The starting design was an antibody Fv set against a heavy-metal-associated domain-containing protein from Rhodococcus. All structures and outcomes here are computed, and none was tested experimentally.

Target: MSEFTVPIAGLHCQGCVNTVTEEISELDGVSSVSIELVTDGISQVHVVAESPIADDVIQSTLDEVGNFQVTR

Starting design: VH: DVQLKQSGPGLVQPSQSLSITCTVSGFSLSDFRMHWVRQSPGKGLEWLGVIWKNGSTTYNAAFISRLTISKDNSKSQVFFKMNSLQANDTGIYYCGRNIRASEGDYWGQGTSVTVSS VL: DIQMTQTTSSLSASLGDRVTISCRASQDIYGFLNWYQQKPDGTVKLLIYYTSRLASGVPSRFSGSGSGTDYSLTISNLEQEDIATYFCQQYFDYPLTFGGGTKLEIK

Backbone model:
Amino acid sequence: MSEFTVPIAGLHCQGCVNTVTEEISELDGVSSVSIELVTDGISQVHVVAESPIADDVIQSTLDEVGNFQVTR
Amino acid sequence: DVQLKQSGPGLVQPSQSLSITCTVSGFSLSDFRMHWVRQSPGKGLEWLGVIWKNGSTTYNAAFISRLTISKDNSKSQVFFKMNSLQANDTGIYYCGRNIRASEGDYWGQGTSVTVSS
Amino acid sequence: DIQMTQTTSSLSASLGDRVTISCRASQDIYGFLNWYQQKPDGTVKLLIYYTSRLASGVPSRFSGSGSGTDYSLTISNLEQEDIATYFCQQYFDYPLTFGGGTKLEIK
């Protein structure tokens, strides 16, 4: 299992956290997702998965549901 | 070519079970979550539940005690079963692939269900 | 549950017209709002997702806007095939909920 953190901007509330958690959790090989919410800032999304997931895969997944930006 | 084809009975006796099969083509059920929605004269459109890619389910709380959604990826089929039907369950029931909007939203043709009294 | 309200239940317009259909949420839904088209034969199609993003294959005469609790679908240059009922739907929180629909008729 790999653990990694994705910094993501655009999360404003618990509803955004729930949406992002659901979308990332459904990616292949993801076993858990937790988010340190920073309202109006850069939130830290912690992922446990079978292997690392590319930022552009995460970004394209989030583009389907809202206005979220991976910031590295 | 994406297609969702629904089958199942149109007339159901009160207190009996409703079973609908949604057979999909043009995509794999391992890649997409599948929703069920109904449309009734008294309540309009109601979301009933979703089966996720991995086979887990989330149900509308109003239906959770009598609703089961399952699937068979190898047969490209999603199964909808609802128990204890009453007259107010009359309506049109849809399966749908509508989670990833940029890939196009596809709904089945609908199954008209009448619960006779 | 989040209530979605479409106060206009039916609307008549002429071919070539521009129409706007309104939708209001009972709380802020942060743009997590879709628009669907249901043809008279019952066929349902996604038009707009996340407030303003055009779904694949949808003509550019359809557009969406809004924020907070207030959202709208605009159809420009109406065509005969636009005879349908239009529904908004929020996906901010479960259960997913729909507006009551706006039926569009063309004279």
């Amino acid at each position: 299992m790999s653990e990694f953190t994705v910094p993501i901007a655009g999360l404003h509330c618990q509803g955004c956290v729930n949406t992002v958690t659901e979308e990332i959790s459904e990616l292949d090989g993801v076993s858990s997702v937790s988010i340190e919410l920073v309202t109006d800032g850069i939130s830290q999304v912690h992922v446990v998965a079978e292997s690392p997931i590319a930022d552009d895969v995460i970004q394209s997944t989030l583009d389907e549901v809202g206005n979220f930006q991976v910031t590295r | 070519d994406v297609q969702l084809k629904q089958s199942g009975p149109g007339l159901v006796q009160p207190s009996q079970s409703l079973s609908i099969t949604c057979t999909v083509s043009g995509f794999s059920l391992s890649d997409f979550r599948m929703h069920w929605v109904r449309q009734s004269p008294g309540k309009g459109l109601e979301w009933l539940g979703v089966i996720w890619k991995n086979g887990s389910t989330t149900y509308n709380a109003a239906f959770i005690s009598r609703l089961t959604i399952s699937k068979d990826n190898s047969k490209s089929q999603v199964f909808f079963k609802m128990n204890s039907l009453q007259a107010n369950d009359t309506g049109i029931y849809y399966c749908g692939r509508n989670i990833r909007a940029s890939e196009g939203d596809y709904w089945g043709q609908g199954t008209s269900v009448t619960v006779s009294s | 549950d989040i209530q979605m309200t479409q106060t206009t239940s039916s609307l008549s317009a002429s071919l070539g017209d521009r129409v706007t259909i309104s939708c209001r949420a009972s709380q802020d839904i942060y743009g997590f709002l879709n628009w669907y088209q249901q043809k008279p034969d019952g066929t349902v199609k996604l038009l707009i997702y996340y407030t303003s993003r055009l779904a694949s294959g949808v003509p550019s005469r359809f557009s969406g806007s809004g924020s907070g609790t207030d959202y709208s679908l605009t159809i420009s240059n109406l065509e005969q095939e636009d005879i349908a009922t239009y529904f908004c739907q929020q996906y901010f929180d479960y259960p997913l909920t729909f507006g009551g629909g706006t039926k569009l008729e063309i004279k």

Numbering runs sequentially along each chain. Binder residues are marked VH or VL, and unmarked residues are the target's.

VH faced an acidic helix, with VH Arg33 forming salt bridges to Glu23 and Glu26, VH Trp52 lying against Glu22, and VH Lys53 hydrogen bonding to Glu26. VL presented mostly aromatic side chains to the stretch from His12 to Thr19, to Glu22, and to a helix end and loop running from Asp63 to Phe68. This was the first working design.

## Trial 1: VL F32L

VL F32L was predicted to be harmless but no improvement, and the working design stayed as it was. In CDR-L1, VL Phe32 had rested on Cys16, Thr19 and Phe68, whereas leucine only grazed Gly15, Thr19, Val65 and Phe68. A smaller hydrophobic group apparently sufficed on this largely nonpolar patch.

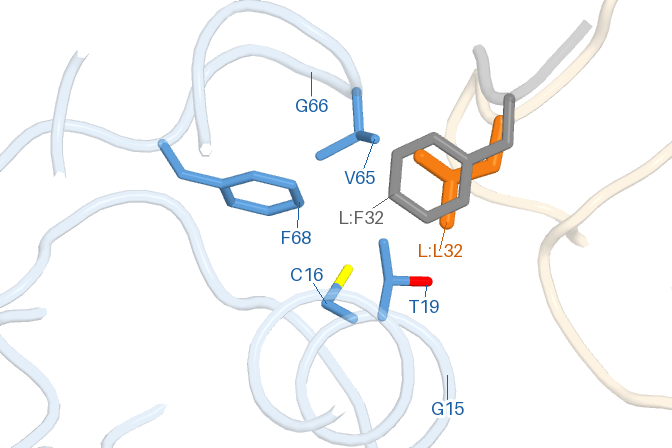
VL F32L near Cys16, Thr19 and Phe68, with the old side chain gray, the new one orange and target residues blue. Each close-up shows one of several predicted models, with close polar atoms joined by dashes; a bond that most other predictions lack is treated as absent in the text.

## Trial 2: VH E103K and VL F92M

Computed binding went up with VH E103K/VL F92M, which became the working design. VH Glu103 in CDR-H3 had made no lasting contact, but the lysine lay against Glu64. VL Met92 covered Cys13 and Gly15 as phenylalanine had. Reversing a negative charge beside an acidic target is a plausible explanation, though neither substitution was tested alone.

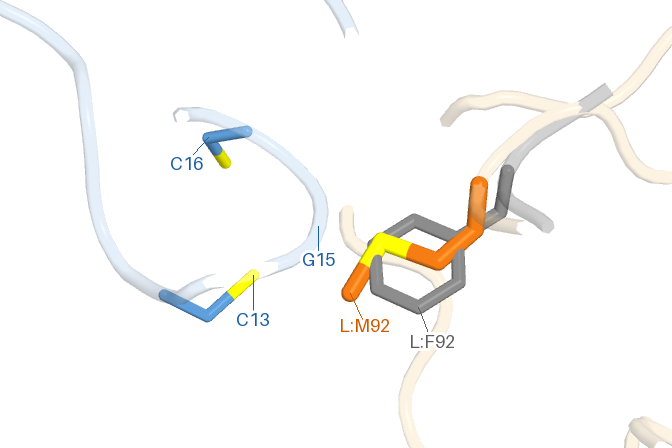
VL F92M beside Cys13, Gly15 and Cys16.

## Trial 3: VL Y30Q

VL Y30Q was predicted to diminish binding sharply and was dropped. The CDR-L1 tyrosine had leaned on His12 and Cys13, and with glutamine the Fv could not be placed reliably. A flexible amide is probably a poor replacement for a broad ring at this edge of the site.

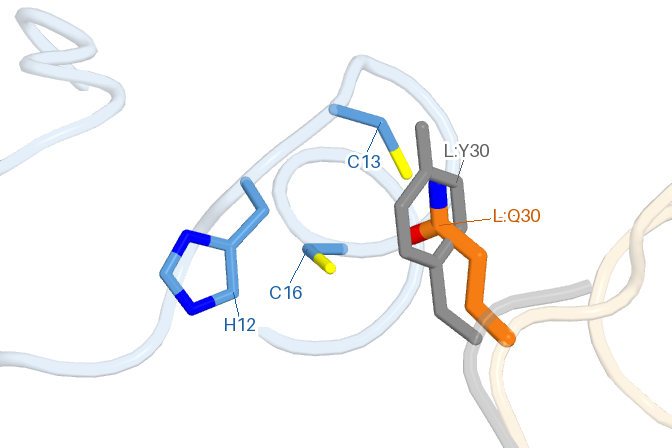
VL Y30Q with His12, Cys13 and Cys16.

## Trial 4: VH S102D and VL Y49W

The pair VH S102D/VL Y49W was computed to be highly unfavorable and was not kept. Both original residues had only brushed Glu64, yet the variant had no dependable binding mode. Aspartate may have been repelled by that glutamate, or tryptophan may have been too bulky for the framework position.

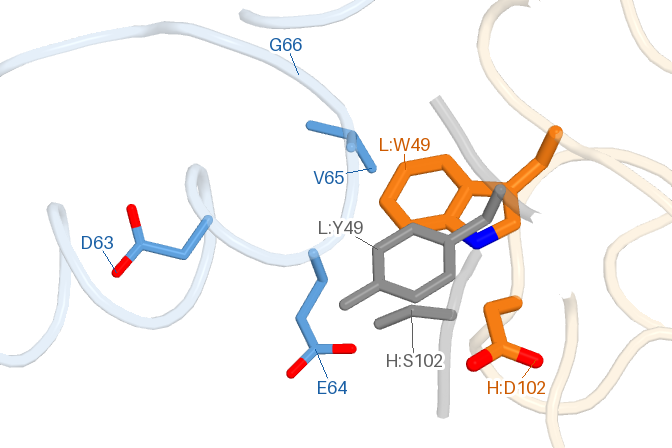
VL Y49W and VH S102D near Asp63, Glu64 and Val65.

## Trial 5: VL F32I and Y91G

With VL F32I/Y91G, computed binding went down steeply, and the pair was discarded. VL Phe32 had covered Cys16 and Phe68, while VL Tyr91 in CDR-L3 had pressed on Val65 and hydrogen bonded to its backbone. No convincing complex emerged. Since leucine was tolerated at VL 32, losing the tyrosine is the likelier cause, although branched isoleucine could also fit badly.

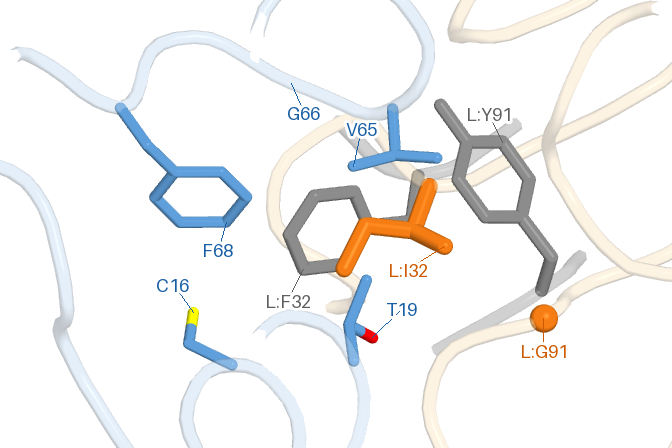
VL F32I/Y91G with Cys16, Val65 and Phe68.

## Trial 6: VH K53H and VL Y91I

VH K53H/VL Y91I was predicted to be very harmful and was set aside. VH Lys53 in CDR-H2 had packed and hydrogen bonded against Glu26, and VL Tyr91 had held Val65. The variant's placement was uncertain. Histidine carries little charge and isoleucine has no hydroxyl, so either side of the interface could have suffered.

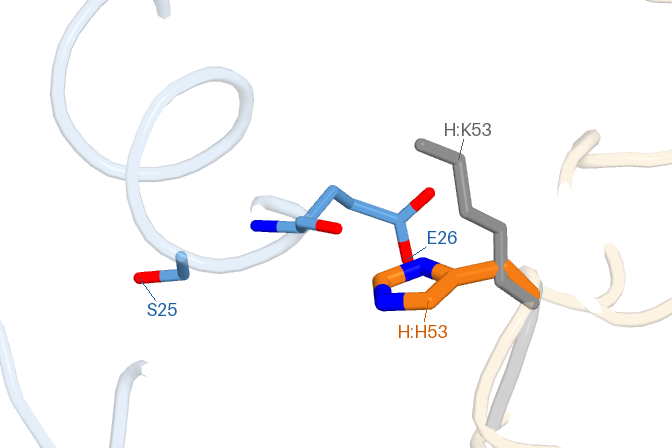
VH K53H, laid onto the earlier design's pose, beside Ser25 and Glu26.

## Trial 7: VH R33N and VL Y94Q

A large drop in computed binding followed VH R33N/VL Y94Q, so neither was retained. VH Arg33 in CDR-H1 had paired with Glu23 and Glu26, and VL Tyr94 in CDR-L3 had lain against Glu22 and hydrogen bonded to it. No trustworthy arrangement remained. Shorter, neutral amides presumably offered the acidic helix too little reach and charge.

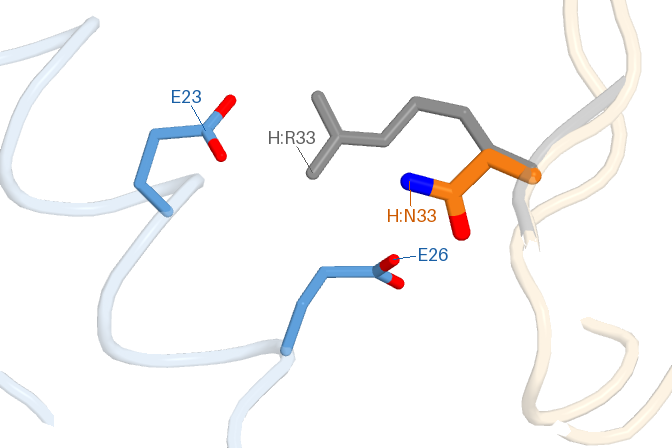
VH R33N, laid onto the earlier design's pose, with Glu23 and Glu26.

## Trial 8: VH R100K and D105S

VH R100K/D105S was predicted to boost binding and joined the working design. In CDR-H3, VH Arg100 had formed salt bridges with Glu22 and Glu23, and lysine kept the one to Glu22. Meanwhile VH Arg33 gained a salt bridge to Glu22, and VH Lys103 a backbone hydrogen bond to Glu64. Neither residue at VH 105 made steady contact. The benefit could reflect the rearranged charge pairs, the removal of an acid, or both.

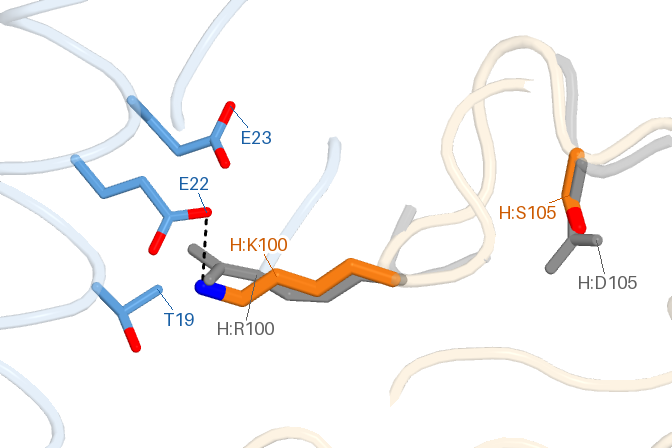
VH R100K/D105S with Thr19, Glu22 and Glu23.

## Trial 9: VL F32S

VL F32S was computed to be unfavorable and went no further. Serine gave up the packing on Cys16 and Phe68, and VH Arg33 lost its salt bridge to Glu22, although VL Tyr49 settled against Glu64. Taken with the leucine result, this suggests that the position needs hydrophobic bulk more than aromaticity.

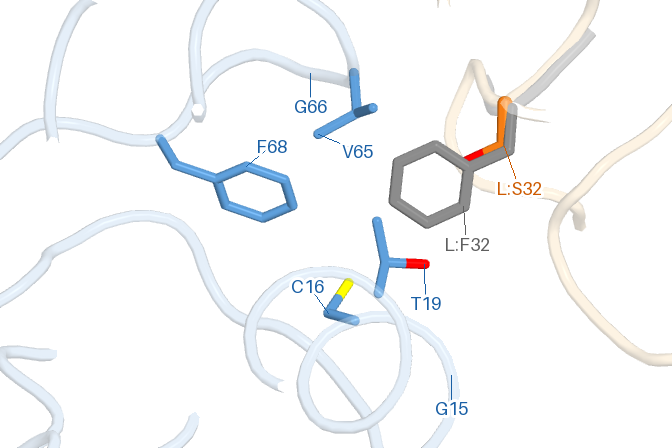
VL F32S near Cys16, Thr19 and Phe68.

## Trial 10: VL G31D

Computed binding was essentially unchanged by VL G31D, and glycine stayed. Neither residue engaged the target from this CDR-L1 position, though neighboring VL Tyr30 slipped off His12. An added acid seemed tolerable at this distance from the target.

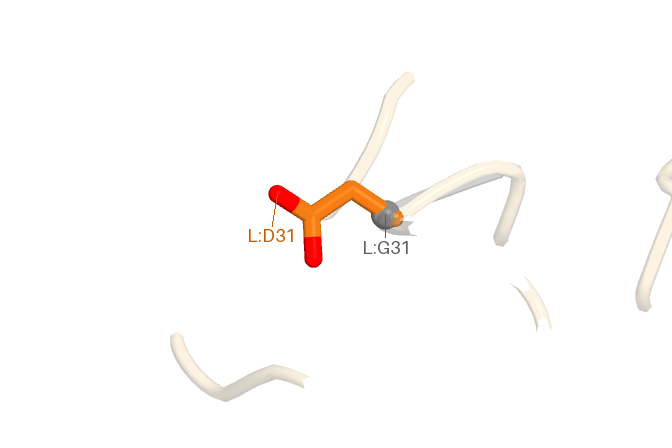
VL G31D, with no target residue close enough to draw.

## Trial 11: VH K53L and A101Q

VH K53L/A101Q was predicted to diminish binding greatly and was rejected. Leucine still lay against Glu26 but lacked the lysine's hydrogen bonds and charge. In CDR-H3, VH Ala101 had touched Glu64 and Val65, whereas glutamine kept Val65 and hydrogen bonded to Glu23. That new bond evidently could not offset the lost lysine, possible crowding by glutamine, or both.

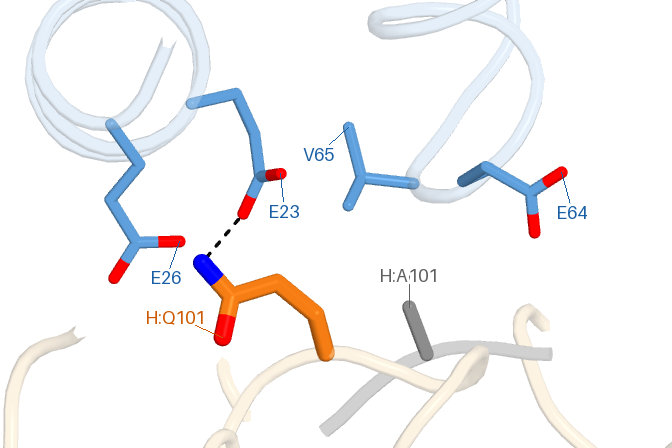
VH A101Q among Glu23, Glu26, Glu64 and Val65.

## Trial 12: VL Y49L and Y50A

Computed binding fell a long way with VL Y49L/Y50A, which was not adopted. VL Tyr50 in CDR-L2 had covered Gly66 and Asn67, which alanine scarcely reached, and VL Leu49 met Val65 where tyrosine had skimmed Asp63 and Glu64. CDR-H3 rearranged its backbone hydrogen bonds to Glu64, and VH Lys100 lost its salt bridge to Glu22. The rings may have helped hold the whole Fv in register.

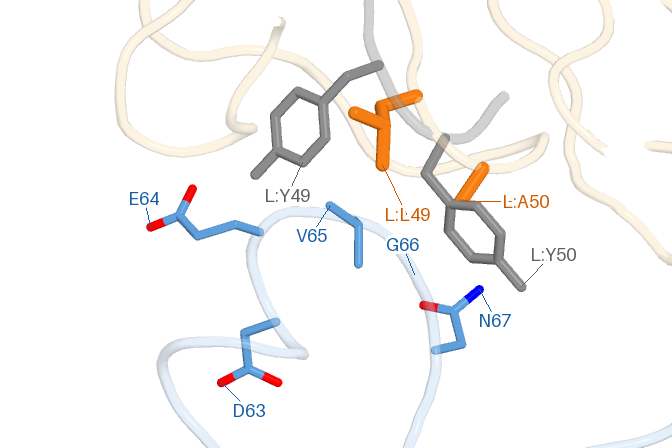
VL Y49L/Y50A along Asp63 to Asn67.

## Trial 13: VH S28P

VH S28P was predicted to be helpful and was carried into the working design. Neither serine nor proline made steady contact with the target, and VL Tyr30 lost its contact with His12. Proline might stiffen CDR-H1, but the contacts do not explain the gain.

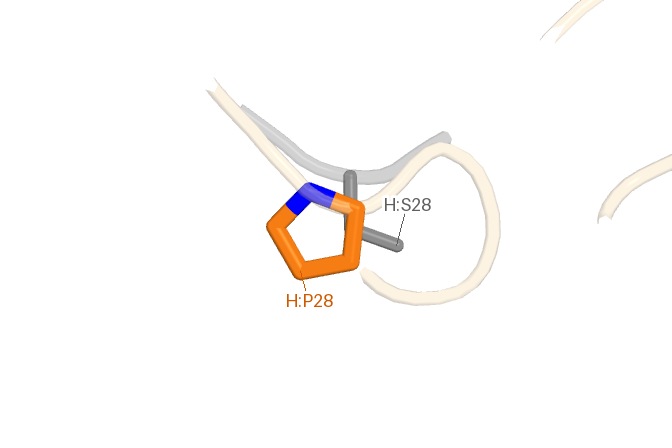
VH S28P, with no target residue near enough to show.

## Trial 14: VH W52R

With VH W52R, computed binding went down, so tryptophan remained. Its ring in CDR-H2 had spanned Glu22 and Glu26. Arginine formed a salt bridge to Glu22 instead, and VH Arg33 replaced VH Lys100 in packing on that residue. With basic neighbors already serving Glu22, a broad surface was probably worth more than another charge.

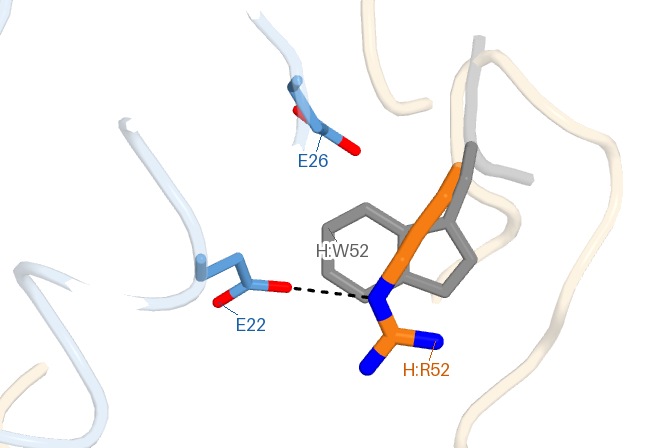
VH W52R beside Glu22 and Glu26.

## Trial 15: VL Y94V

VL Y94V was computed to be strongly unfavorable and was abandoned. Valine reproduced neither the tyrosine's hydrogen bond to Glu22 nor its packing there. VH Arg33 also lost its salt bridge to Glu22, and VH Lys100 its packing, suggesting that the tyrosine positions this glutamate for its other partners.

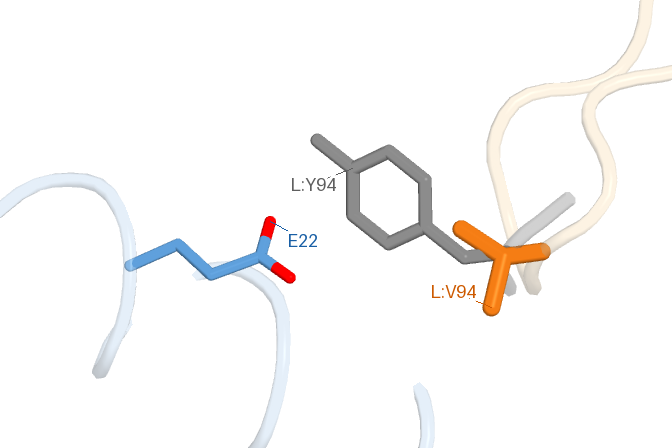
VL Y94V with Glu22.

## Trial 16: VH A101G and VL F32L

VH A101G/VL F32L was predicted to be harmful, leaving the working design unchanged. Glycine, like alanine, made only glancing contact around Glu64, and leucine again sat loosely over the Cys16 and Phe68 patch. New contacts from VH Lys100 to Thr19 and VL Tyr30 to His12 did not compensate. Glycine may have loosened CDR-H3, though leucine had been tolerated only in an earlier background.

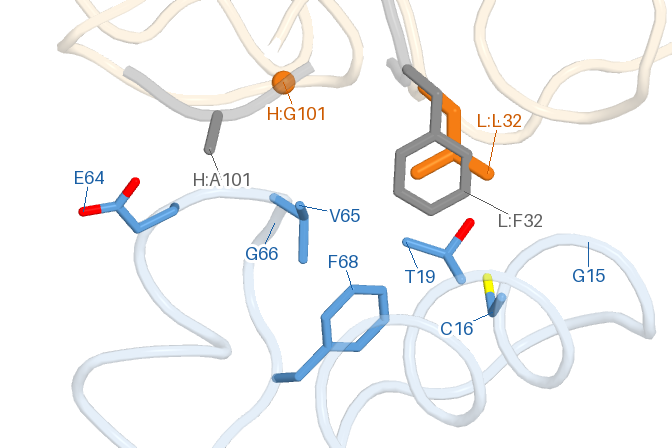
VL F32L and VH A101G near Cys16, Glu64, Val65 and Phe68.

## Trial 17: VL D93L and Y94S

VL D93L/Y94S was predicted to diminish binding and was not taken forward. Leucine lightly touched Gly15 and Asn18 where aspartate had made no steady contact, and VL Tyr30 regained His12, but serine let go of Glu22. As with valine, VH Arg33 and VH Lys100 lost interactions with Glu22, and VH Lys103 also lost its backbone hydrogen bond to Glu64. The missing tyrosine again seems the likeliest cause.

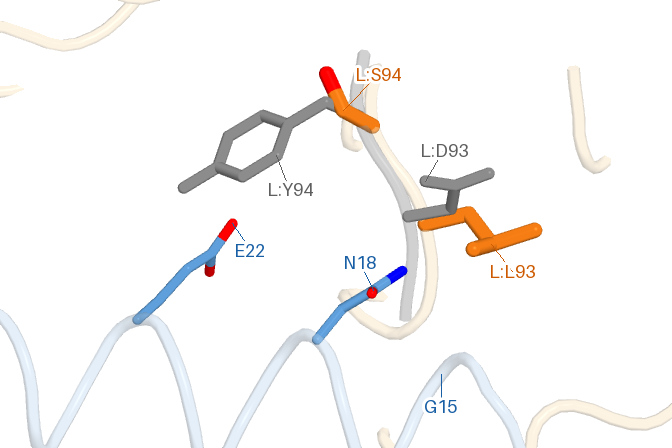
VL D93L/Y94S with Gly15, Asn18 and Glu22.

## The final design

The best design carried VH S28P/R100K/E103K/D105S and VL F92M. Its predicted binding was far better than the start's, with moderate confidence in the modelled interface.

Final design: VH: DVQLKQSGPGLVQPSQSLSITCTVSGFPLSDFRMHWVRQSPGKGLEWLGVIWKNGSTTYNAAFISRLTISKDNSKSQVFFKMNSLQANDTGIYYCGRNIKASKGSYWGQGTSVTVSS VL: DIQMTQTTSSLSASLGDRVTISCRASQDIYGFLNWYQQKPDGTVKLLIYYTSRLASGVPSRFSGSGSGTDYSLTISNLEQEDIATYFCQQYMDYPLTFGGGTKLEIK

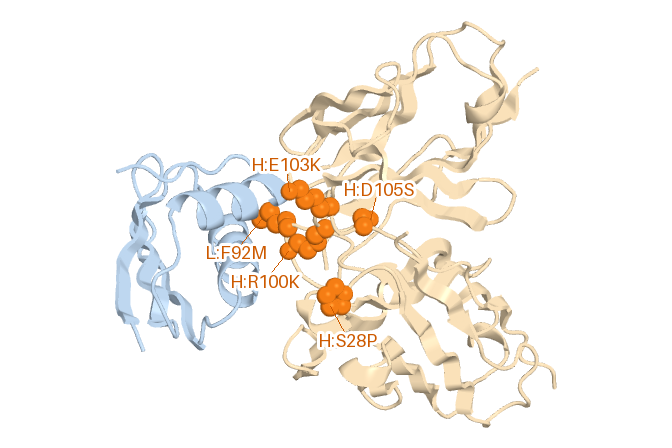
The final complex, with the target pale blue, the binder pale orange and side chains that differ from the start as orange spheres.

The predictions favor basic side chains facing the target's acids: VH Arg33 at Glu22, Glu23 and Glu26, VH Lys53 at Glu26 and Asp28, VH Lys100 at Glu22, and VH Lys103 at Glu64. They also favor rings along the acidic helix, with VH Trp52 for packing and VL Tyr94 for both packing and a hydrogen bond.

Elsewhere, they favor VL Tyr30 over Cys13 and a sizeable hydrophobic residue at VL 32 over Cys16 and Phe68. VL Tyr50 and VL Tyr91 along Val65 to Asn67 also look worth keeping, though each was replaced only alongside another substitution. The predictions argue against shrinking these rings to small or polar groups, trading VH Trp52 for extra charge and, less certainly, placing an acid beside Glu64.